# Tuning a nanobody against a Providencia helix-turn-helix protein

The target is a helix-turn-helix domain-containing protein from Providencia, and the sequence used here may be just one domain of it.

Target sequence: MKSNIDVSILISNELKKLREKTGLTTKEFSEIIKKKPQQLYRYEKGVNRIDIDTVIIYLRALDILPIDFFEEIDQKIELKKSNERFF

The binder is a nanobody (VHH), numbered sequentially along its chain and not by an antibody scheme.

Starting design: QVQLVESGGGLVQAGGSLRLSCAASRRSSSIKQMAWFRQAPGKEREFVAKIVLKIGKTTYGDSVKGRFTISRDNAEYLVYLQMDSLKPEDTAVYYCAATKRLGASTSEEYFDYWGQGTQVTVSS

A model of the two together, with the target as the first chain:
């Protein structure tokens, strides 16, 4: 594949931004979603690739519809493809 | 459907203490935060305190910080407001409120469920 977009990292970064808007730390949020803090740290730092079940759990805790979240992800992917083009 | 019932209001002398309680229905498992607001006659509803039920993280309005303490029962169906060092300006109807959201907002529009209120009167 010629694209260098890592979608898993993009998703983890967006989830981190959404968590930060709540004012909750990674440790506090991990308690809410019943995951170990180290696991969430690794997802948010891009050390571990986030699984889809964990993405859904994250979004449910944030009261965000998965369709709205992934629409934003798709738009960011398309914007990055557009910016990689030149004349 | 969430129902909130406040109790514990009353008349108290300035400098005294009161403890308010809010009971939420057991159908409240989706509720993430509970809060107290108050409304004095002729004034807008004012944020007092909120708590993130699952972890106990608290937030306080500036006018009550250091004097009021919000807390929860471990079963997460009861929330308390301990009010110490009460002043005449604390006189208001106190409302329990709840939301399904985890955001930091303390705006009344953020809260979806409301109790009927309980009167607190602080005499000088």

The site spans two stretches of the target, around T22 to K34 and A61 to D63. Each combines helix and loop, with nonpolar residues such as L24, I32 and A61 alongside the acidic E28 and D63. The nanobody starts with CDR2 against the first stretch and CDR3 reaching both.

All structures and binding effects here come from computation, not from laboratory measurement. Each design is built on, and compared with, the best so far, called the current lead.

## Design 1: L102V

The binder's L102, in CDR3, rests against the target's L24, I32 and A61. What happens with a smaller valine?

Result: Predicted binding is weaker, and the starting design remains the current lead. No reliable pose emerges. Valine is probably too short to fill this nonpolar patch.

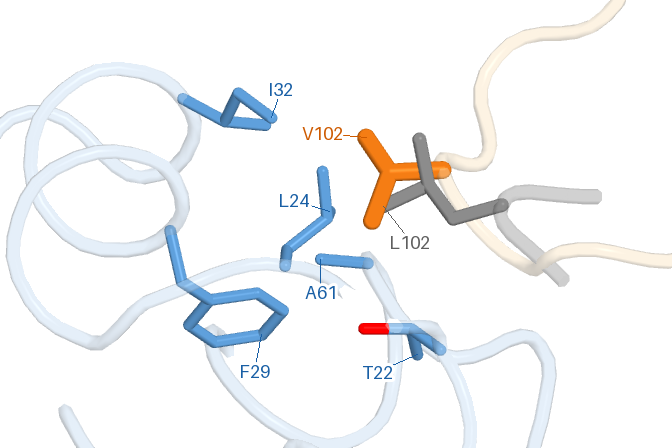
L102V near the target's L24, I32 and A61, with the old side chain gray, the new one orange and target residues blue. Here and below, any dashes link polar atoms that lie close in one sampled model; the text counts only contacts that most of the models share.

## Design 2: K100N/L102S

In CDR3, K100 grazes the target's D63, while L102 occupies the nonpolar patch. How do two small polar residues fare?

Result: The pair is predicted to destabilize the complex and is dropped. The binder's placement becomes uncertain. Losing a positive charge or a hydrophobic anchor could each hurt, and this design cannot separate them.

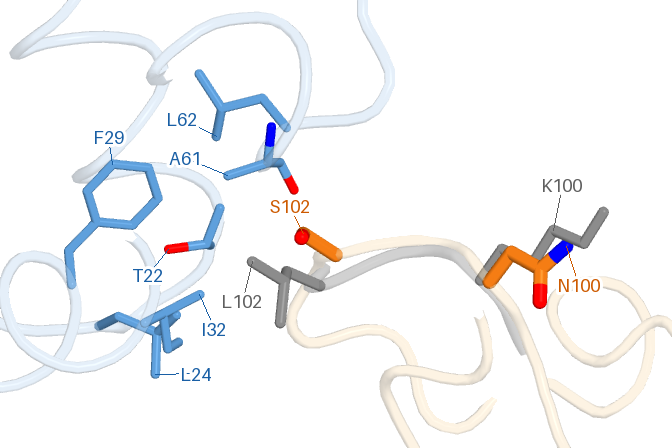
K100N/L102S laid onto the earlier pose, near the target's L24, I32, A61 and L62.

## Design 3: L102I

Isoleucine matches the size of the leucine touching the target's L24, I32 and A61. Are the two interchangeable?

Result: Predicted binding weakens, with no dependable pose, so leucine stays. Isoleucine branches closer to the backbone, which suggests that shape matters as well as hydrophobicity.

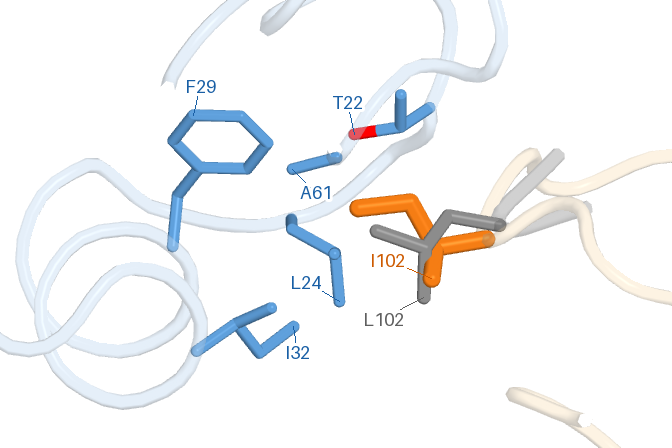
L102I beside the target's L24, F29, I32 and A61.

## Design 4: A104E

A104 in CDR3 only brushes the target's T22. What does a longer, acidic side chain do?

Result: Predicted binding is essentially unchanged, and the swap is not kept. E104 lies against the target's T22 and G23, while the binder's K32 gains contact with A61 and its L102 with T22. Extra contact need not bring a net benefit.

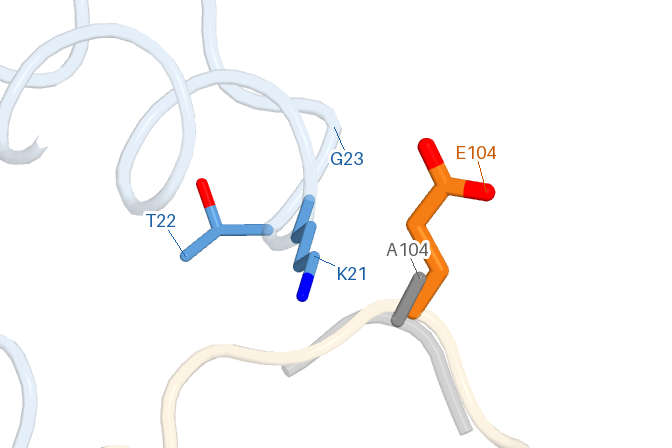
A104E near the target's K21, T22 and G23.

## Design 5: R101S

R101 in CDR3 leans on the target's D63. How does a small, neutral serine compare?

Result: The swap is predicted to stabilize the complex and becomes the current lead. S101 only skims the target's L62 and D63, but the binder's K32 now meets A61. Arginine had no salt bridge to lose, and removing its bulk may let the loop settle.

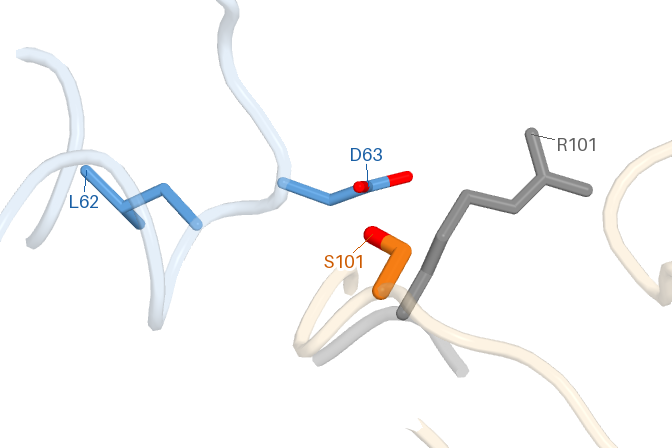
R101S beside the target's L62 and D63.

## Design 6: K100V

The binder's K100 makes only glancing contact with the target's D63. Can valine take its place?

Result: Predicted binding is weaker, no pose is well supported, and lysine stays. Even a loosely placed positive charge may help beside an aspartate, although valine's branching could also disturb the loop.

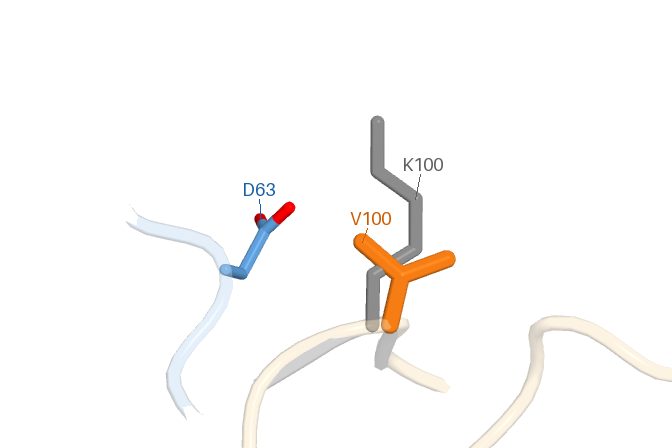
K100V with the target's D63.

## Design 7: G103L

G103 in CDR3 has no side chain and hardly reaches the target's T22. What follows from putting leucine here?

Result: Predicted binding is stronger, and G103L joins the current lead. L103 nestles against the target's K21 and L62, and hydrogen bonds appear around it. The binder's S101 bonds to the backbone of L62, while its L102 and A104 pair backbone to backbone with A61 and K21, respectively. Leucine seems to add nonpolar contact while holding the loop in register.

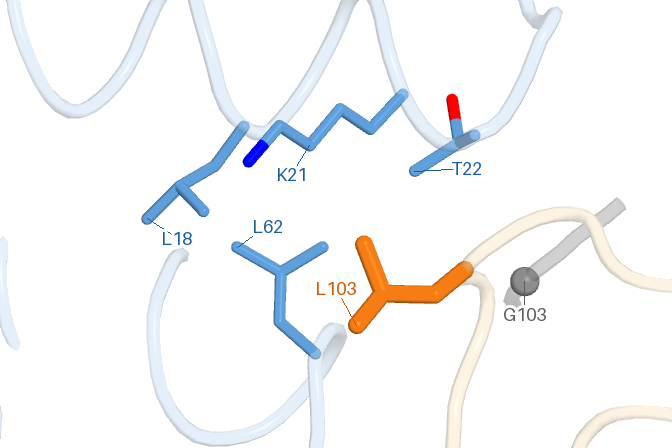
G103L among the target's L18, K21, T22 and L62.

## Design 8: L103H

The binder's L103 sits against the target's K21 and L62. Would a histidine ring serve?

Result: This swap is predicted to destabilize the complex and is discarded. H103 keeps no consistent target contact, and the backbone bond from the binder's A104 to K21 disappears. A polar ring probably suits leucine and the carbon chain of lysine poorly.

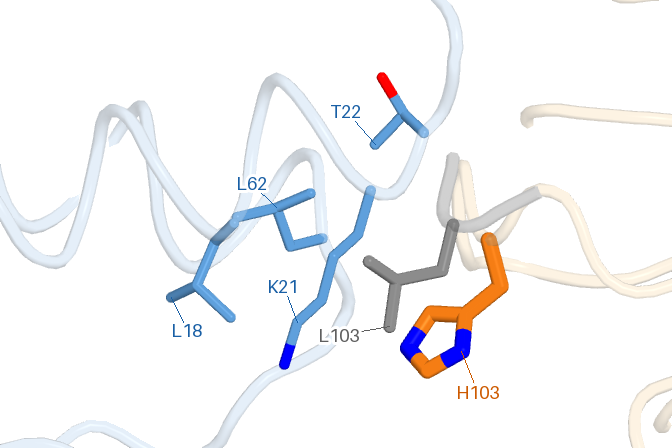
L103H near the target's L18, K21, T22 and L62.

## Design 9: L102V

The binder's L102 now touches the target's T22, L24, F29, I32 and A61, with a backbone hydrogen bond to A61. How does valine do in this setting?

Result: Predicted binding is again weaker, so leucine remains. V102 keeps the same neighbors and the hydrogen bond, leaving no lost partner to explain the drop. It may simply fill the space less snugly.

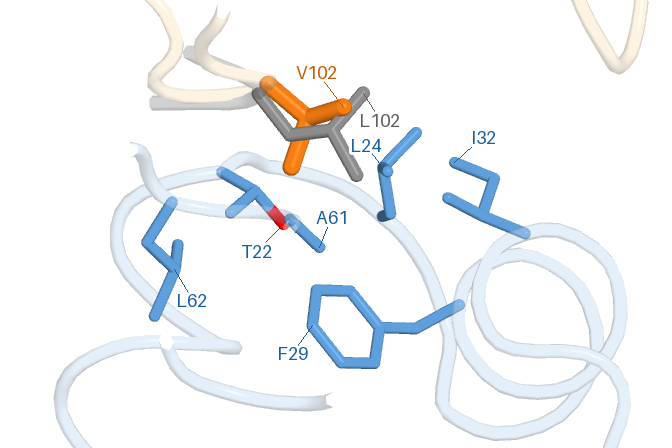
L102V among the target's T22, L24, F29, I32, A61 and L62.

## Design 10: V52P

V52 in CDR2 lightly touches the target's I32. What is the effect of proline?

Result: Predicted binding is much weaker, with no trustworthy pose, and the swap is rejected. So faint a contact hardly explains this. Proline restricts the backbone and removes an amide hydrogen, which may distort the loop carrying the binder's K54, I55 and K57.

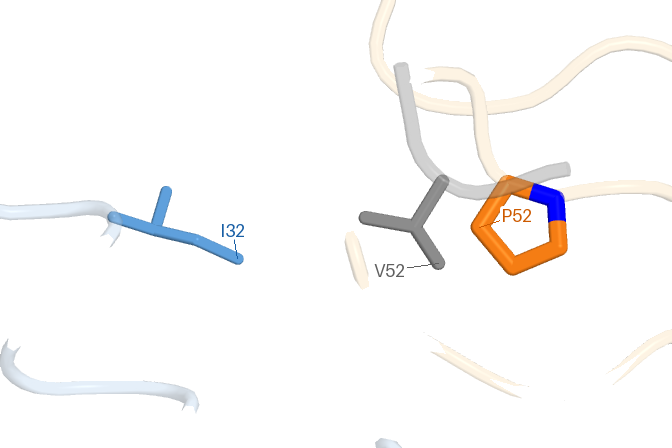
V52P beside the target's I32.

## Design 11: K57R

K57 in CDR2 lies along the target's E28, forms a salt bridge with it, and hydrogen-bonds to the backbone of G23. Is arginine equivalent?

Result: The swap is predicted to destabilize the complex, so lysine is retained. R57 preserves both polar interactions but rests on the target's L24 in place of E28. Its broader tip may fit less well, though the contacts give no clear cause.

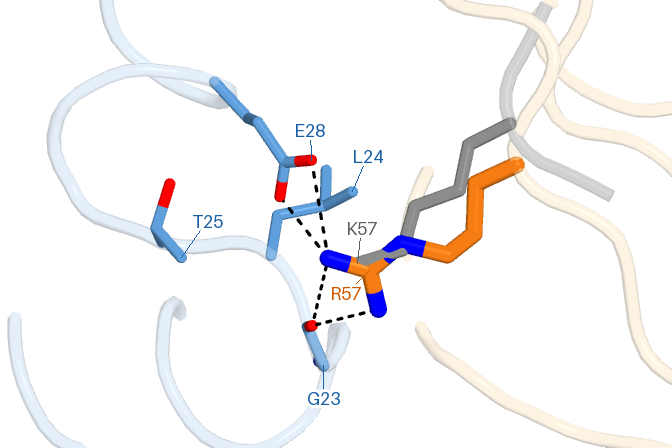
K57R near the target's G23, L24, T25 and E28.

## Design 12: K32F/K100R

The binder's K32, in CDR1, grazes the target's R60 and A61, while its K100 now rests on D63. What do an aromatic ring and an arginine do together?

Result: Predicted binding strengthens, and both swaps enter the current lead. The binder's F32 covers the target's I32 and A61, and R100 adds a salt bridge to its contact with D63. A ring on nonpolar surface and a paired charge are both plausible gains, but neither is tested alone.

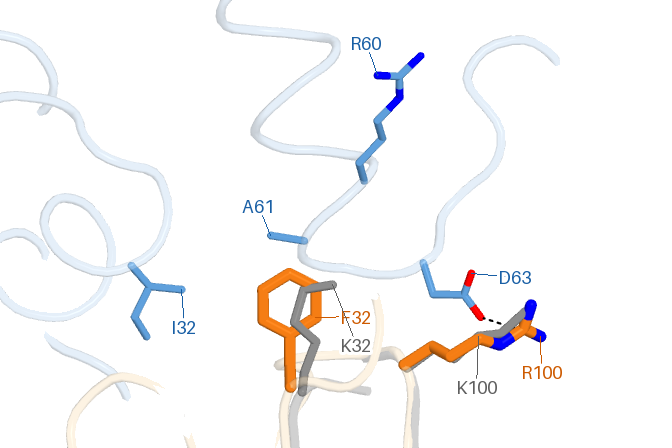
K32F/K100R with the target's I32, R60, A61 and D63.

## Design 13: L102H

The binder's L102 is surrounded by the target's T22, L24, F29, I32 and A61. Can histidine occupy that space?

Result: Histidine is predicted to destabilize the complex greatly and is not adopted. No convincing pose remains. Burying a rigid ring with polar nitrogens among mostly nonpolar groups is likely costly.

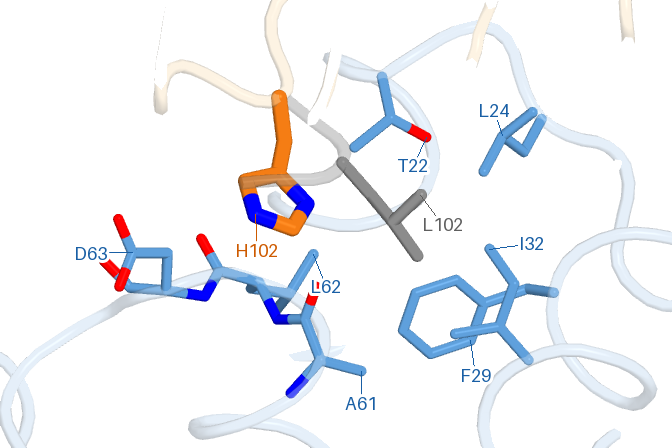
L102H near the target's T22, L24, F29, I32 and A61.

## Design 14: L102I

L102 holds that same patch and its backbone bond to the target's A61. Does isoleucine fit the current lead?

Result: Predicted binding is far weaker, the pose is unresolved, and leucine stays. As in Design 3, the position of the branch appears to matter.

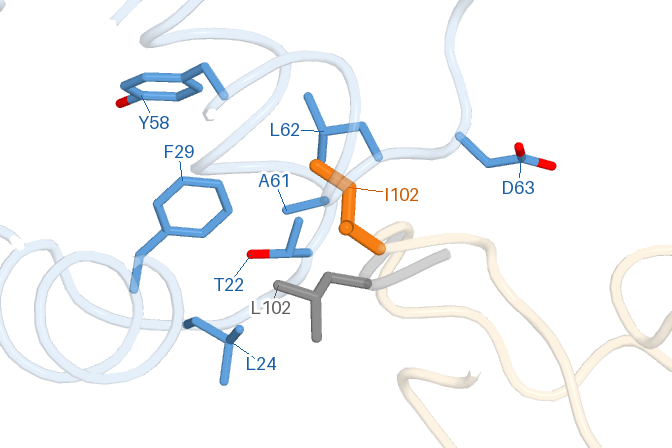
L102I laid onto the earlier pose, near the target's T22, L24, F29 and A61.

## Design 15: S101R

The binder's S101 touches the target's L62 and hydrogen-bonds to its backbone. What if the original arginine returns?

Result: The reversal is predicted to destabilize the complex severely and is set aside. The binder has no reliable placement. A loop lying this close to the target probably lacks room for arginine.

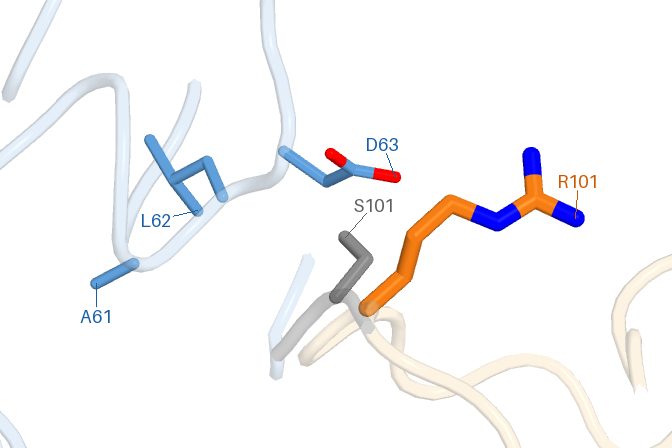
S101R beside the target's A61, L62 and D63.

## Design 16: S101G

Glycine removes the side chain that S101 presents to the target's L62. How does the smallest residue compare?

Result: Predicted binding is weaker, so serine is kept. G101 only brushes the target's A61, L62 and D63, the hydrogen bond is gone, and the binder's K57 no longer lies along E28. Small size alone seems insufficient.

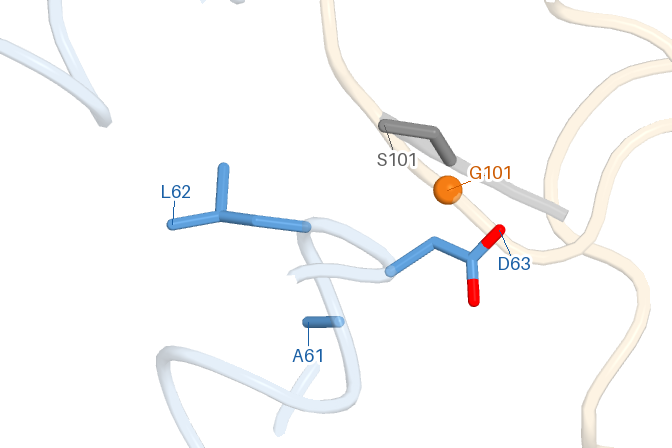
S101G near the target's A61, L62 and D63.

## Design 17: F32Y

The binder's F32 rests on the target's I32 and A61. Does adding a hydroxyl matter?

Result: Predicted binding stays about level, and the current lead keeps phenylalanine. Y32 touches the same residues, suggesting that the shared ring makes the contact.

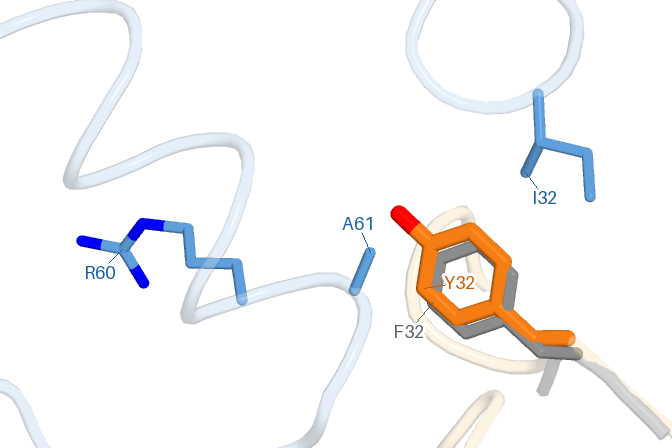
F32Y with the target's I32, R60 and A61.

## Design 18: Y110D

Y110 in CDR3 has no lasting contact with the target. What does aspartate do there?

Result: The swap is predicted to stabilize the complex and is carried into the current lead. D110 has no lasting contact either, so the interface offers no explanation. An indirect effect on loop shape or charge is possible.

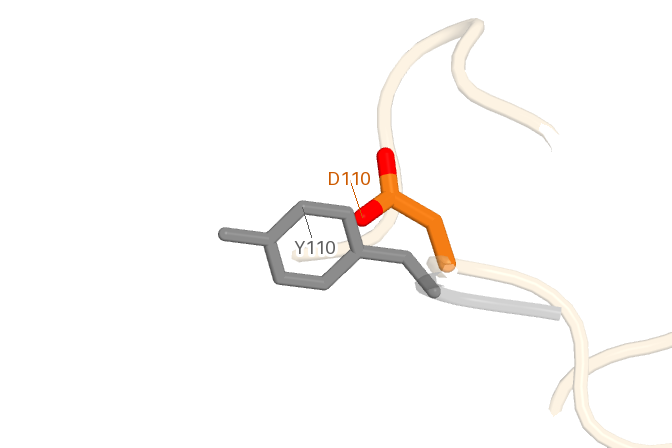
Y110D, with no target residue close enough to be drawn.

## Design 19: S101G

With D110 in place, the binder's S101 still hydrogen-bonds to the backbone of the target's L62. How does glycine fare now?

Result: Predicted binding weakens once more, and serine stays. G101 merely skims the target's A61, L62 and D63. The missing hydrogen bond and a looser backbone are plausible reasons.

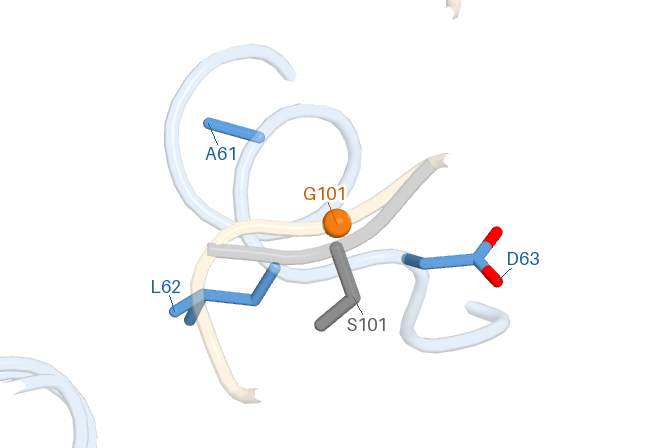
S101G beside the target's A61, L62 and D63.

## The final design

The best overall is Design 18, carrying K32F/K100R/R101S/G103L/Y110D. Its predicted binding is much stronger than the starting design's, and its interface is modelled with confidence.

Final sequence: QVQLVESGGGLVQAGGSLRLSCAASRRSSSIFQMAWFRQAPGKEREFVAKIVLKIGKTTYGDSVKGRFTISRDNAEYLVYLQMDSLKPEDTAVYYCAATRSLLASTSEEDFDYWGQGTQVTVSS

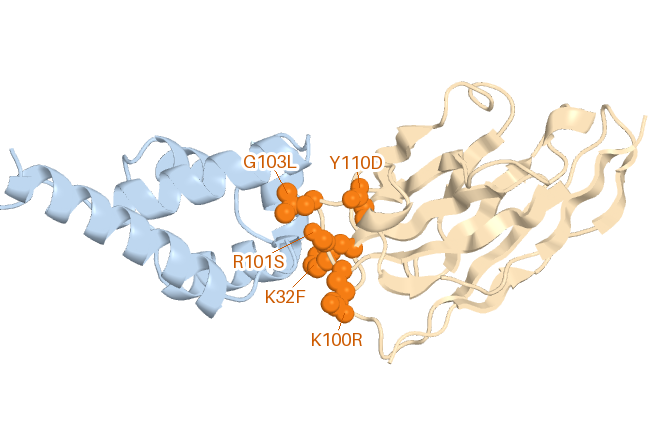
The whole final complex, with the target pale blue, the binder pale orange and side chains that differ from the start as orange spheres.

## What this target wants

The predictions favor two CDR3 leucines at the heart of the interface. The binder's L102 fits against the target's T22, L24, F29, I32 and A61, while its L103 covers L18, K21, T22, L62 and I64. Beside them, binder position 101 does best with a small hydrogen-bonding serine facing the backbone of L62.

Around this core, the predictions favor positive charges facing the target's acids: K57 at E28 and R100 at D63. Either phenylalanine or tyrosine at binder position 32 covers the target's I32 and A61, though the predicted gain from F32 is shared with R100. D110 is favored for reasons the contacts do not reveal.

The binder's I55 touches the target's E28, E31 and I32, and its K54 touches I32, but neither is varied. Like-charge pairings of the binder's K54 with the target's K34, and of its D112 with D63, also remain untested.

On the binder, the predictions argue against valine, isoleucine or histidine at 102, glycine or histidine at 103, arginine or glycine at 101, valine at 100, arginine at 57 and proline at 52. Even swaps between similar residues can weaken predicted binding at this site.